The target was a GntR family transcriptional regulator from Burkholderia, possibly a single domain of it.

Target sequence: MQSLSFRTSHGSLSSATRSPSQWRPDFARIRGHVANAIADQIEEAIRSGLFKPGDKLPTQQAIADSLGFHLNTIYAAFKELARRGLTRAFARRGTFVLDVETV

Starting nanobody, numbered sequentially like the target: QVQLQESGGGLVQPGGSLRLSCAASGSISSIQMNGWYRQAPGKQREQVATIFESGSTTYADSVKGRFTISRDNAKNTVYLQMNSLKPEDTAVYYCNALILLRSGRFYVSWGQGTQVTVSS

Here is the predicted structure of the unmutated complex.
């Protein structure tokens, strides 16, 4: 079992330009129903390998702040991801990407 | 349910000015936020300016001090005043609206775009 502790260090020391915690939805690509569009972009990030099984998603507050949306819209997007079987929320720990192999 | 139509694009010399308009029609009472975005050939669409229902505004760094977003609620129209235009401002400009539906869900509608060309 990998550690469940959240490593909230001040930032990545890597020279790589992207990390899962820095990912944000692209508002310029949002059209139609917002919660679904945000969920679609997170699914795209999962399928492209940016988010791997066990990765923690950015917080709902971080996404809401970056997009200027109310937190309840981001919550709806995260509920939709869970409904798709892509993520699971753990109280006080965050939302994590599931292994996309079927259960 | 909300239709948006941009107008006011065109050809202008560097240093010139243009004012873009975005007229909204349909079920417009629920608009929470309007924005202007632009897309140059081969580039991703990027935010230019946003105006919230409160009247608060935000701007991309590249246009700050040169562009102004405003809204006329009586005409259901959002404007982008563009001053001191540069060749780098050449793009298709799109407006959008964030709409709160009666269901309580949010929806984003986009216009078709208007071309702005800045060349000597």
């Amino acid at each position: 079992m990998q550690s469940l502790s959240f490593r909230t260090s001040h930032g990545s020391l890597s020279s790589a330009t992207r990390s899962p915690s820095q990912w944000r939805p692209d508002f310029a690509r949002i059209r139609g129903h917002v919660a679904n569009a945000i969920a679609d972009q997170i699914e795209e990030a999962i399928r492209s390998g940016l988010f791997k099984p066990g990765d923690k998603l950015p917080t709902q507050q971080a996404i809401a702040d970056s997009l200027g949306f109310h937190l309840n819209t981001i919550y709806a997007a995260f509920k939709e991801l869970a409904r798709r079987g892509l993520t699971r929320a753990f109280a006080r720990r965050g939302t994590f990407v599931l292994d996309v192999e079927t259960v | 349910q909300v239709q948006l139509q941009e107008s006011g694009g065109g050809l202008v010399q560097p240093g010139g000015s243009l004012r873009l308009s975005c007229a909204a029609s349909g079920s417009i009472s629920s608009i929470q936020m309007n924005g202007w975005y632009r897309q140059a050939p081969g580039k991703q669409r990027e935010q230019v300016a946003t105006i919230f229902e409160s009247g608060s505004t935000t701007y991309a760094d590249s246009v700050k001090g040169r562009f102004t977003i405003s809204r006329d609620n009586a005409k259901n129209t959002v404007y982008l005043q563009m001053n001191s235009l540069k060749p780098e401002d050449t793009a298709v400009y799109y407006c959008n609206a964030l709409i709160l539906l009666r269901s309580g869900r949010f929806y984003v509608s986009w216009g078709q775009g208007t071309q702005v060309t800045v060349s000597s």

All structures and outcomes here were computed, and none was checked by experiment.

The predicted effect of Q32R/V108M on binding was positive, and this candidate became the parent sequence. Binder position 32, in CDR1, made no steady contact as either residue. In CDR3, M108 kept the valine's contacts with target F27, I30 and R31 and its backbone hydrogen bond to target G32. The pose shifted, taking binder R105 off target H33 and binder F106 off target T73. Flexible methionine may have fitted the pocket better, but the contacts did not explain the gain, and neither mutation was tested alone.

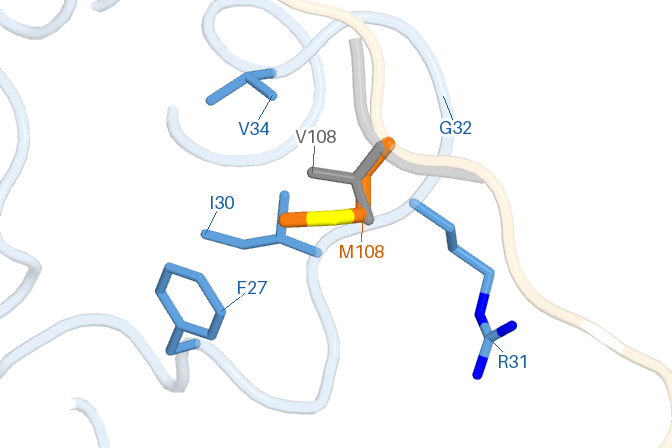
V108M beside target F27, I30, R31, G32 and V34, with the old binder laid onto the new pose, the old side chain gray, the new one orange and the target blue. Here and below, any dashes link polar atoms that lie close in one sampled model; the text goes by what most predictions agree on, which may be fewer bonds.

Swapping in L98M/Y107H gave a much weaker predicted binder. In the parent's CDR3, L98 had rested against target F69, and Y107 against target G32 and H33. The candidate had no reliable pose, so its contacts could not be read. Histidine's smaller, more polar ring may have covered that target loop poorly, though the longer methionine could also have been responsible.

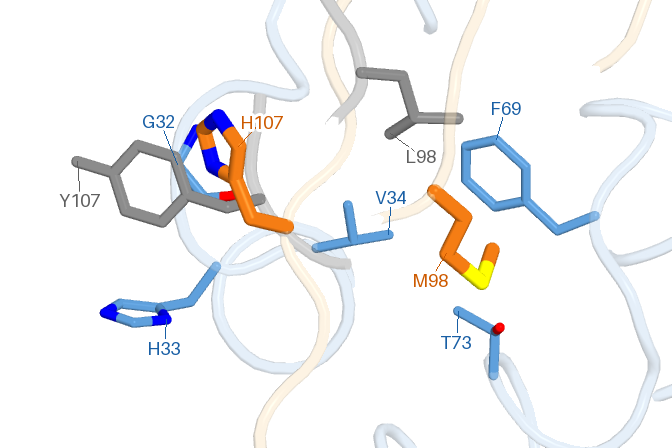
Y107H and L98M with target G32, H33, V34, F69 and T73.

Where L101G/M108L was made, predicted affinity fell sharply. Binder L101, in CDR3, had only grazed target H33, whereas M108 had lain among target F27, I30 and R31. No dependable complex emerged. Glycine could have loosened CDR3, or branched leucine could have fitted worse than methionine, and the pair did not separate these possibilities.

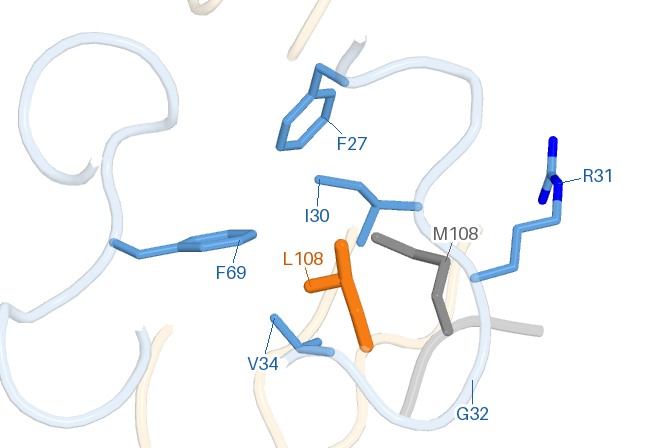
M108L with target F27, I30, R31, G32, V34 and F69.

For the F52G/Y107D candidate, predicted binding deteriorated severely. Binder F52, in CDR2, had no steady partner on the target, while Y107 had covered target G32 and H33. The new pose was too uncertain to interpret. Trading a broad ring for a short, charged aspartate was a plausible cause, although glycine might also have unsettled CDR2.

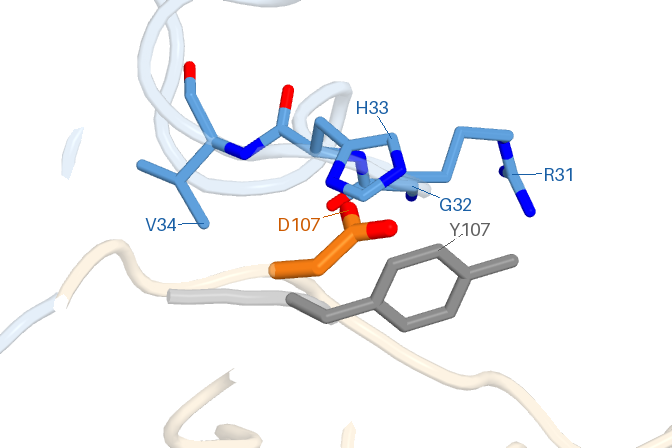
Y107D with target R31, G32, H33 and V34, the candidate laid onto the parent's pose.

Owing to L98F/L101Q, the modelled complex weakened greatly. Binder L98 had met target F69, and L101 had made only glancing contact with target H33. Neither new residue could be placed on the target with confidence. A rigid ring at 98 may have been too bulky, but the loss of leucine at 101 could not be ruled out.

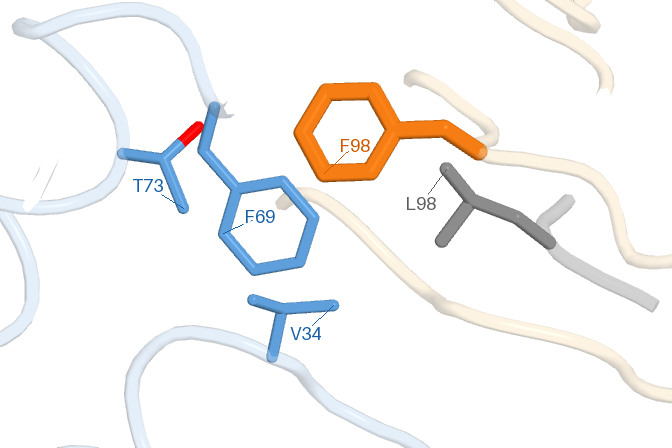
L98F with target V34, F69 and T73.

Y59R/Y107N, compared with the parent sequence, produced far looser predicted binding. Binder Y59, in CDR2, had made no lasting target contact, and the candidate found no convincing pose. As with histidine and aspartate, a smaller polar residue had replaced the tyrosine lying over target G32 and H33. That pattern suggested a need for a large ring at 107, although each of those candidates carried another mutation.

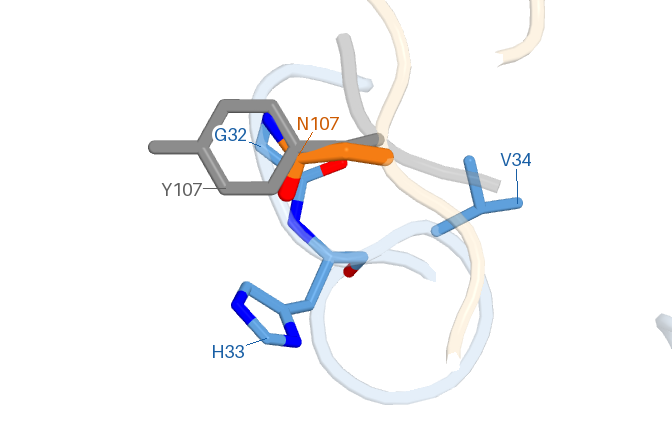
Y107N with target G32, H33 and V34.

The predicted effect of F52L was about neutral, and the parent sequence was retained. The binder's phenylalanine had no consistent contact, and leucine merely brushed target L4, near the N-terminus. The ring at 52 therefore seemed dispensable at this stage, which made Y107D the likelier culprit in F52G/Y107D.

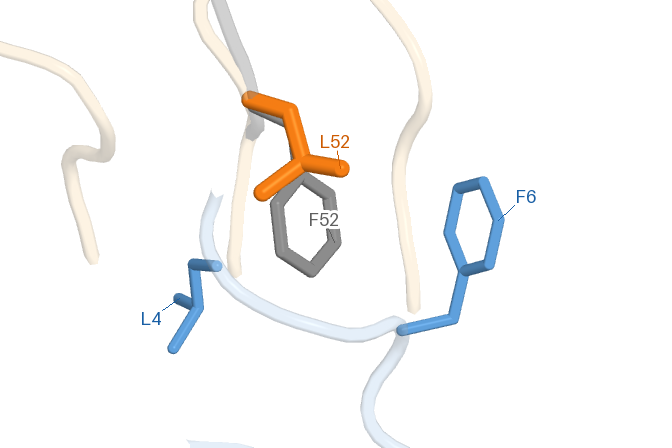
F52L with target L4 and F6, the old binder laid onto the new pose.

Swapping in L98Y left a weaker predicted binder. Tyrosine kept the leucine's contact with target F69, reached target V34 and hydrogen-bonded to target T73. The pose shifted, bringing binder R105, M108 and W110 against target H33, F69 and F27, respectively. However, the binder's framework residues Y37, R45 and W110 all lost target A28. The larger side chain may have levered the framework away, at a cost that a new hydrogen bond did not repay.

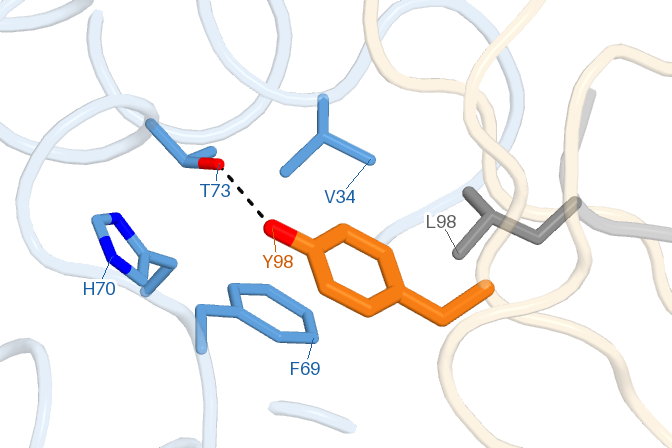
L98Y with target V34, F69, H70 and T73.

Where N96E was made, predicted affinity dropped steeply. The binder's asparagine, at the base of CDR3, had lightly touched target F27, and with glutamate there was no trustworthy pose. A carboxylate beside that nonpolar ring would probably have had to shed water without finding a compensating partner.

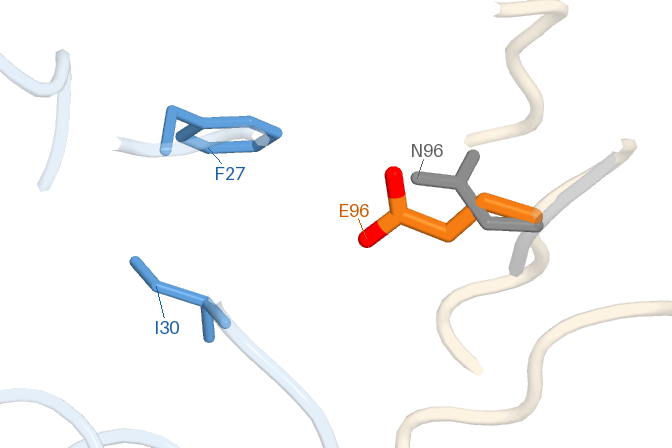
N96E with target F27 and I30, the candidate laid onto the parent's pose.

For the N96F candidate, predicted binding improved, and it became the parent sequence. Phenylalanine sat firmly against target F27, which asparagine had scarcely reached. The pose shifted so that binder M33, in CDR1, gained target G68 and F69, and binder R105 regained target H33. This single mutation suggested that a large nonpolar face suited F27, and that filling the space there helped seat the neighboring loops.

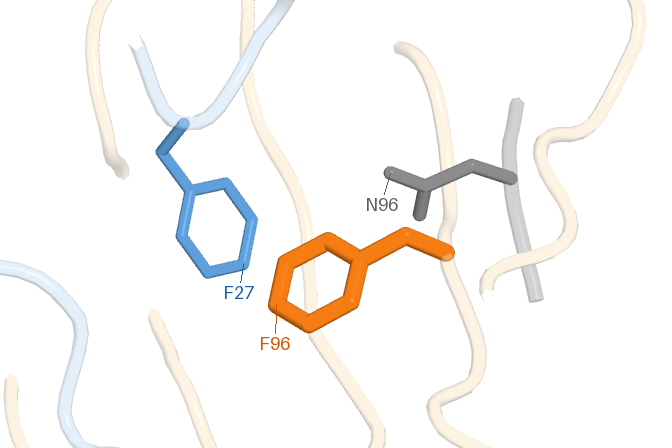
N96F with target F27.

Owing to F96K, the modelled complex became much weaker. The binder lost the ring that had lain against target F27, and no credible pose remained. Lysine has a long aliphatic stem but ends in a charge. Together with the glutamate result, this suggested that the site tolerated neither sign of charge.

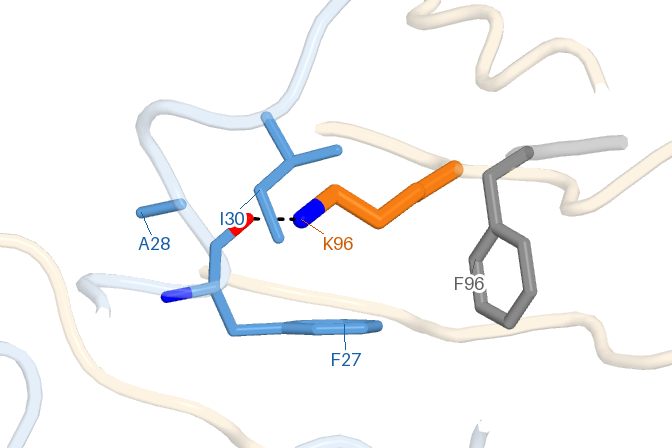
F96K with target F27, A28 and I30.

L98A/F106L, compared with the parent sequence, produced tighter predicted binding and was carried forward as the new parent. Binder A98 only skimmed target F69, which leucine had contacted fully. In CDR3, L106 kept the phenylalanine's backbone hydrogen bond to target V34 and its contacts with target V34 and T73, and it also reached F69. Shrinking 98 may have made room for L106 to take over that contact. This agreed with the poor showing of larger residues at 98, but neither mutation could be credited alone.

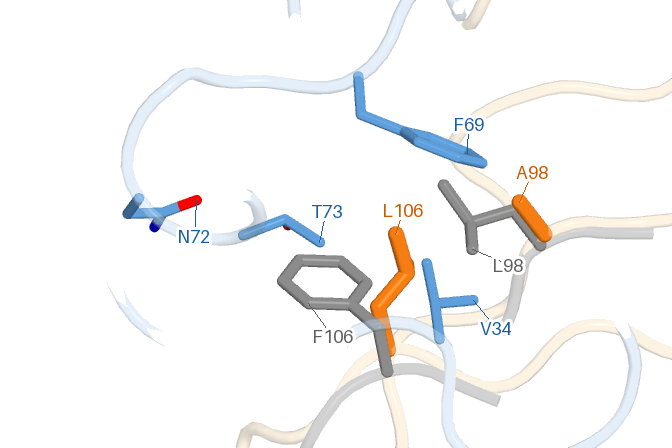
F106L and L98A with target V34, F69, N72 and T73.

The predicted effect of F96N/M108L was strongly negative. Asparagine at binder position 96 again made only slight contact with target F27. L108 kept target F27, I30 and the backbone bond to G32, but lost target R31 and F69, both of which M108 reached in this parent. Binder M33 left target G68 and F69, and binder R105 exchanged its contact with target H33 for a hydrogen bond to target N36. The gains seen with N96F were thus undone, and leucine's shorter reach may have added to the loss.

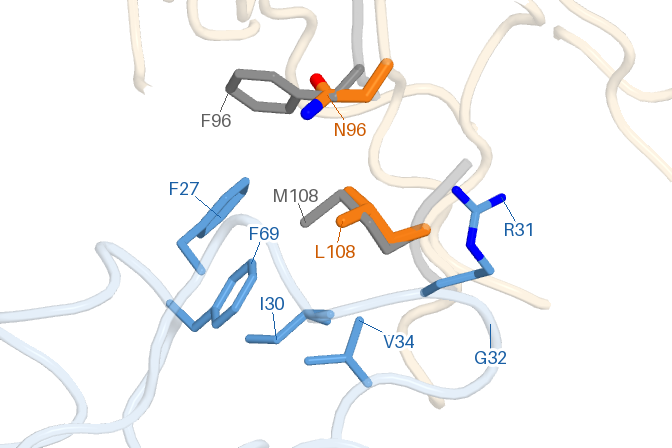
M108L and F96N with target F27, I30, R31, G32, V34 and F69.

Swapping in R32G/F52I yielded a far weaker predicted binder, with no well-defined pose. In the current parent, binder R32 grazed target H70 and binder F52 rested on target G68. These modest contacts did not readily explain so large a loss. Glycine may have made CDR1 too mobile, or beta-branched isoleucine may have disturbed CDR2.

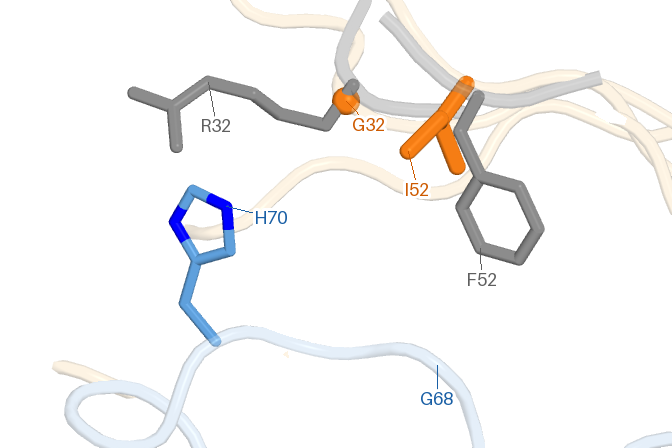
R32G and F52I with target G68 and H70, the candidate laid onto the parent's pose.

Where F52D was made, predicted affinity was roughly preserved, and the parent sequence stayed. Aspartate gave up the contact with target G68 and found no steady replacement. Binder position 52 probably lay at the rim, where a charge could remain in water. Its tolerance cast more suspicion on R32G in the preceding candidate, without clearing isoleucine.

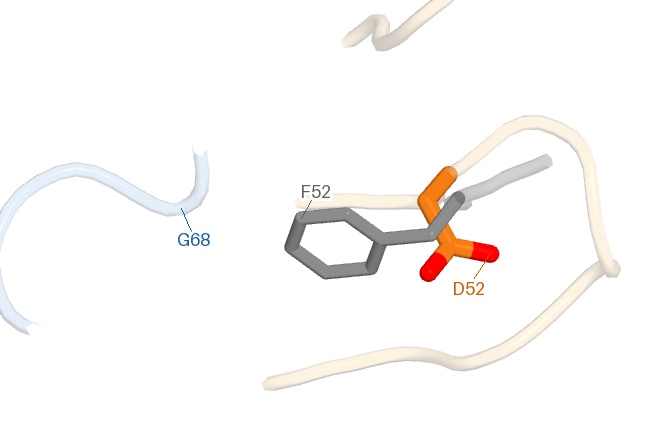
F52D with target G68.

For the R105I/Y107F candidate, predicted binding persisted about unchanged, and the mutations were not kept. In CDR3, I105 met target H33 as arginine had, while F107 stayed on target G32 but lost H33. Unless the two effects cancelled, neither the charge at 105 nor the hydroxyl at 107 was essential. Keeping a six-membered ring distinguished this substitution from the earlier ones at 107.

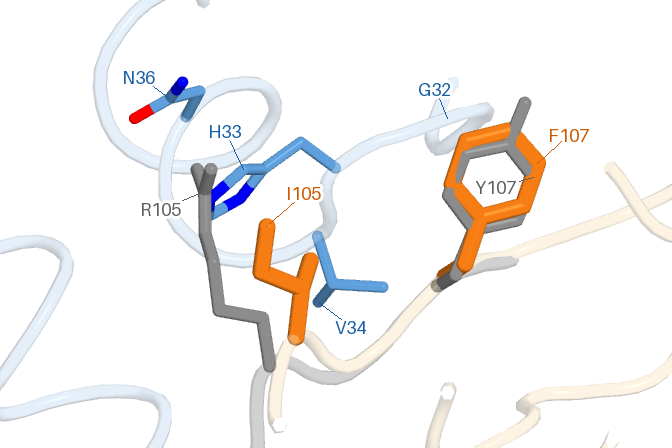
Y107F and R105I with target G32, H33, V34 and N36.

Owing to R32L/F96V, the modelled complex weakened markedly and could not be posed reliably. Binder R32 had been just within reach of target H70, and F96 had sat against target F27. Valine was nonpolar but probably too short to replace the ring. Losing R32 might also have mattered, since both candidates that removed it fared badly.

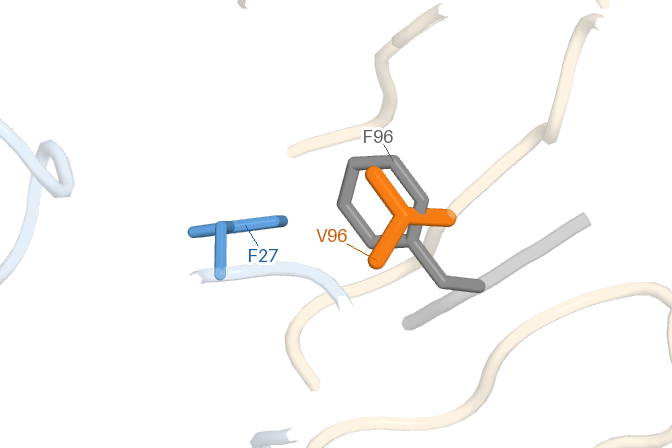
F96V with target F27.

The best design was the L98A/F106L candidate, which carried Q32R/N96F/L98A/F106L/V108M relative to the start. It was predicted to bind far better than the starting nanobody, with a confidently modelled interface.

Final sequence: QVQLQESGGGLVQPGGSLRLSCAASGSISSIRMNGWYRQAPGKQREQVATIFESGSTTYADSVKGRFTISRDNAKNTVYLQMNSLKPEDTAVYYCFAAILLRSGRLYMSWGQGTQVTVSS

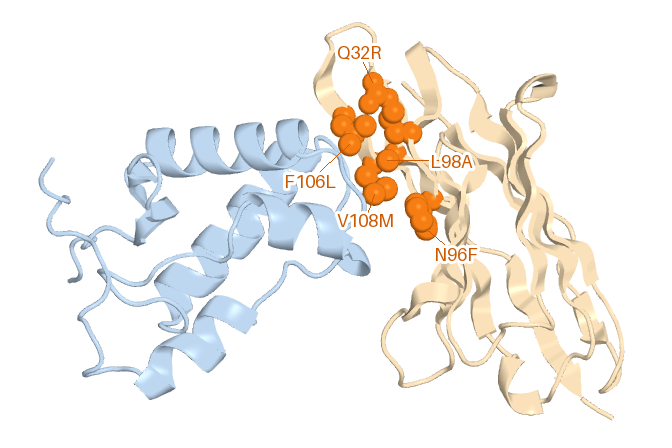
The whole final complex, with the target pale blue, the binder pale orange and the side chains that differ from the start as orange spheres.

Overall, the predictions favored a binder that enclosed target F27 and F69 in nonpolar side chains. Phenylalanine at binder position 96 had the clearest support, joining binder M33, Y37, M108 and W110 around target F27. Binder M33, L106 and M108 shared target F69, and the favored combination paired leucine at 106 with a small residue at 98 and methionine at 108. Backbone hydrogen bonds from binder 106 and 108 to target V34 and G32 held CDR3 along the target, with tyrosine or phenylalanine between them at 107. In the framework, binder Y37, R45 and W110 held target A28, and W110 hydrogen-bonded to the backbone of target I30. Binder R45 remained near the like-charged target R31, and no mutation tested it.

The predictions argued against charge or a small side chain at binder position 96, and against bulk at 98. Less certainly, because these mutations came only in pairs, they disfavored smaller polar residues at 107, leucine at 108, and the loss of R32 or L101. Binder position 52 accepted leucine or aspartate and 105 appeared to accept isoleucine, but none of these brought a predicted gain.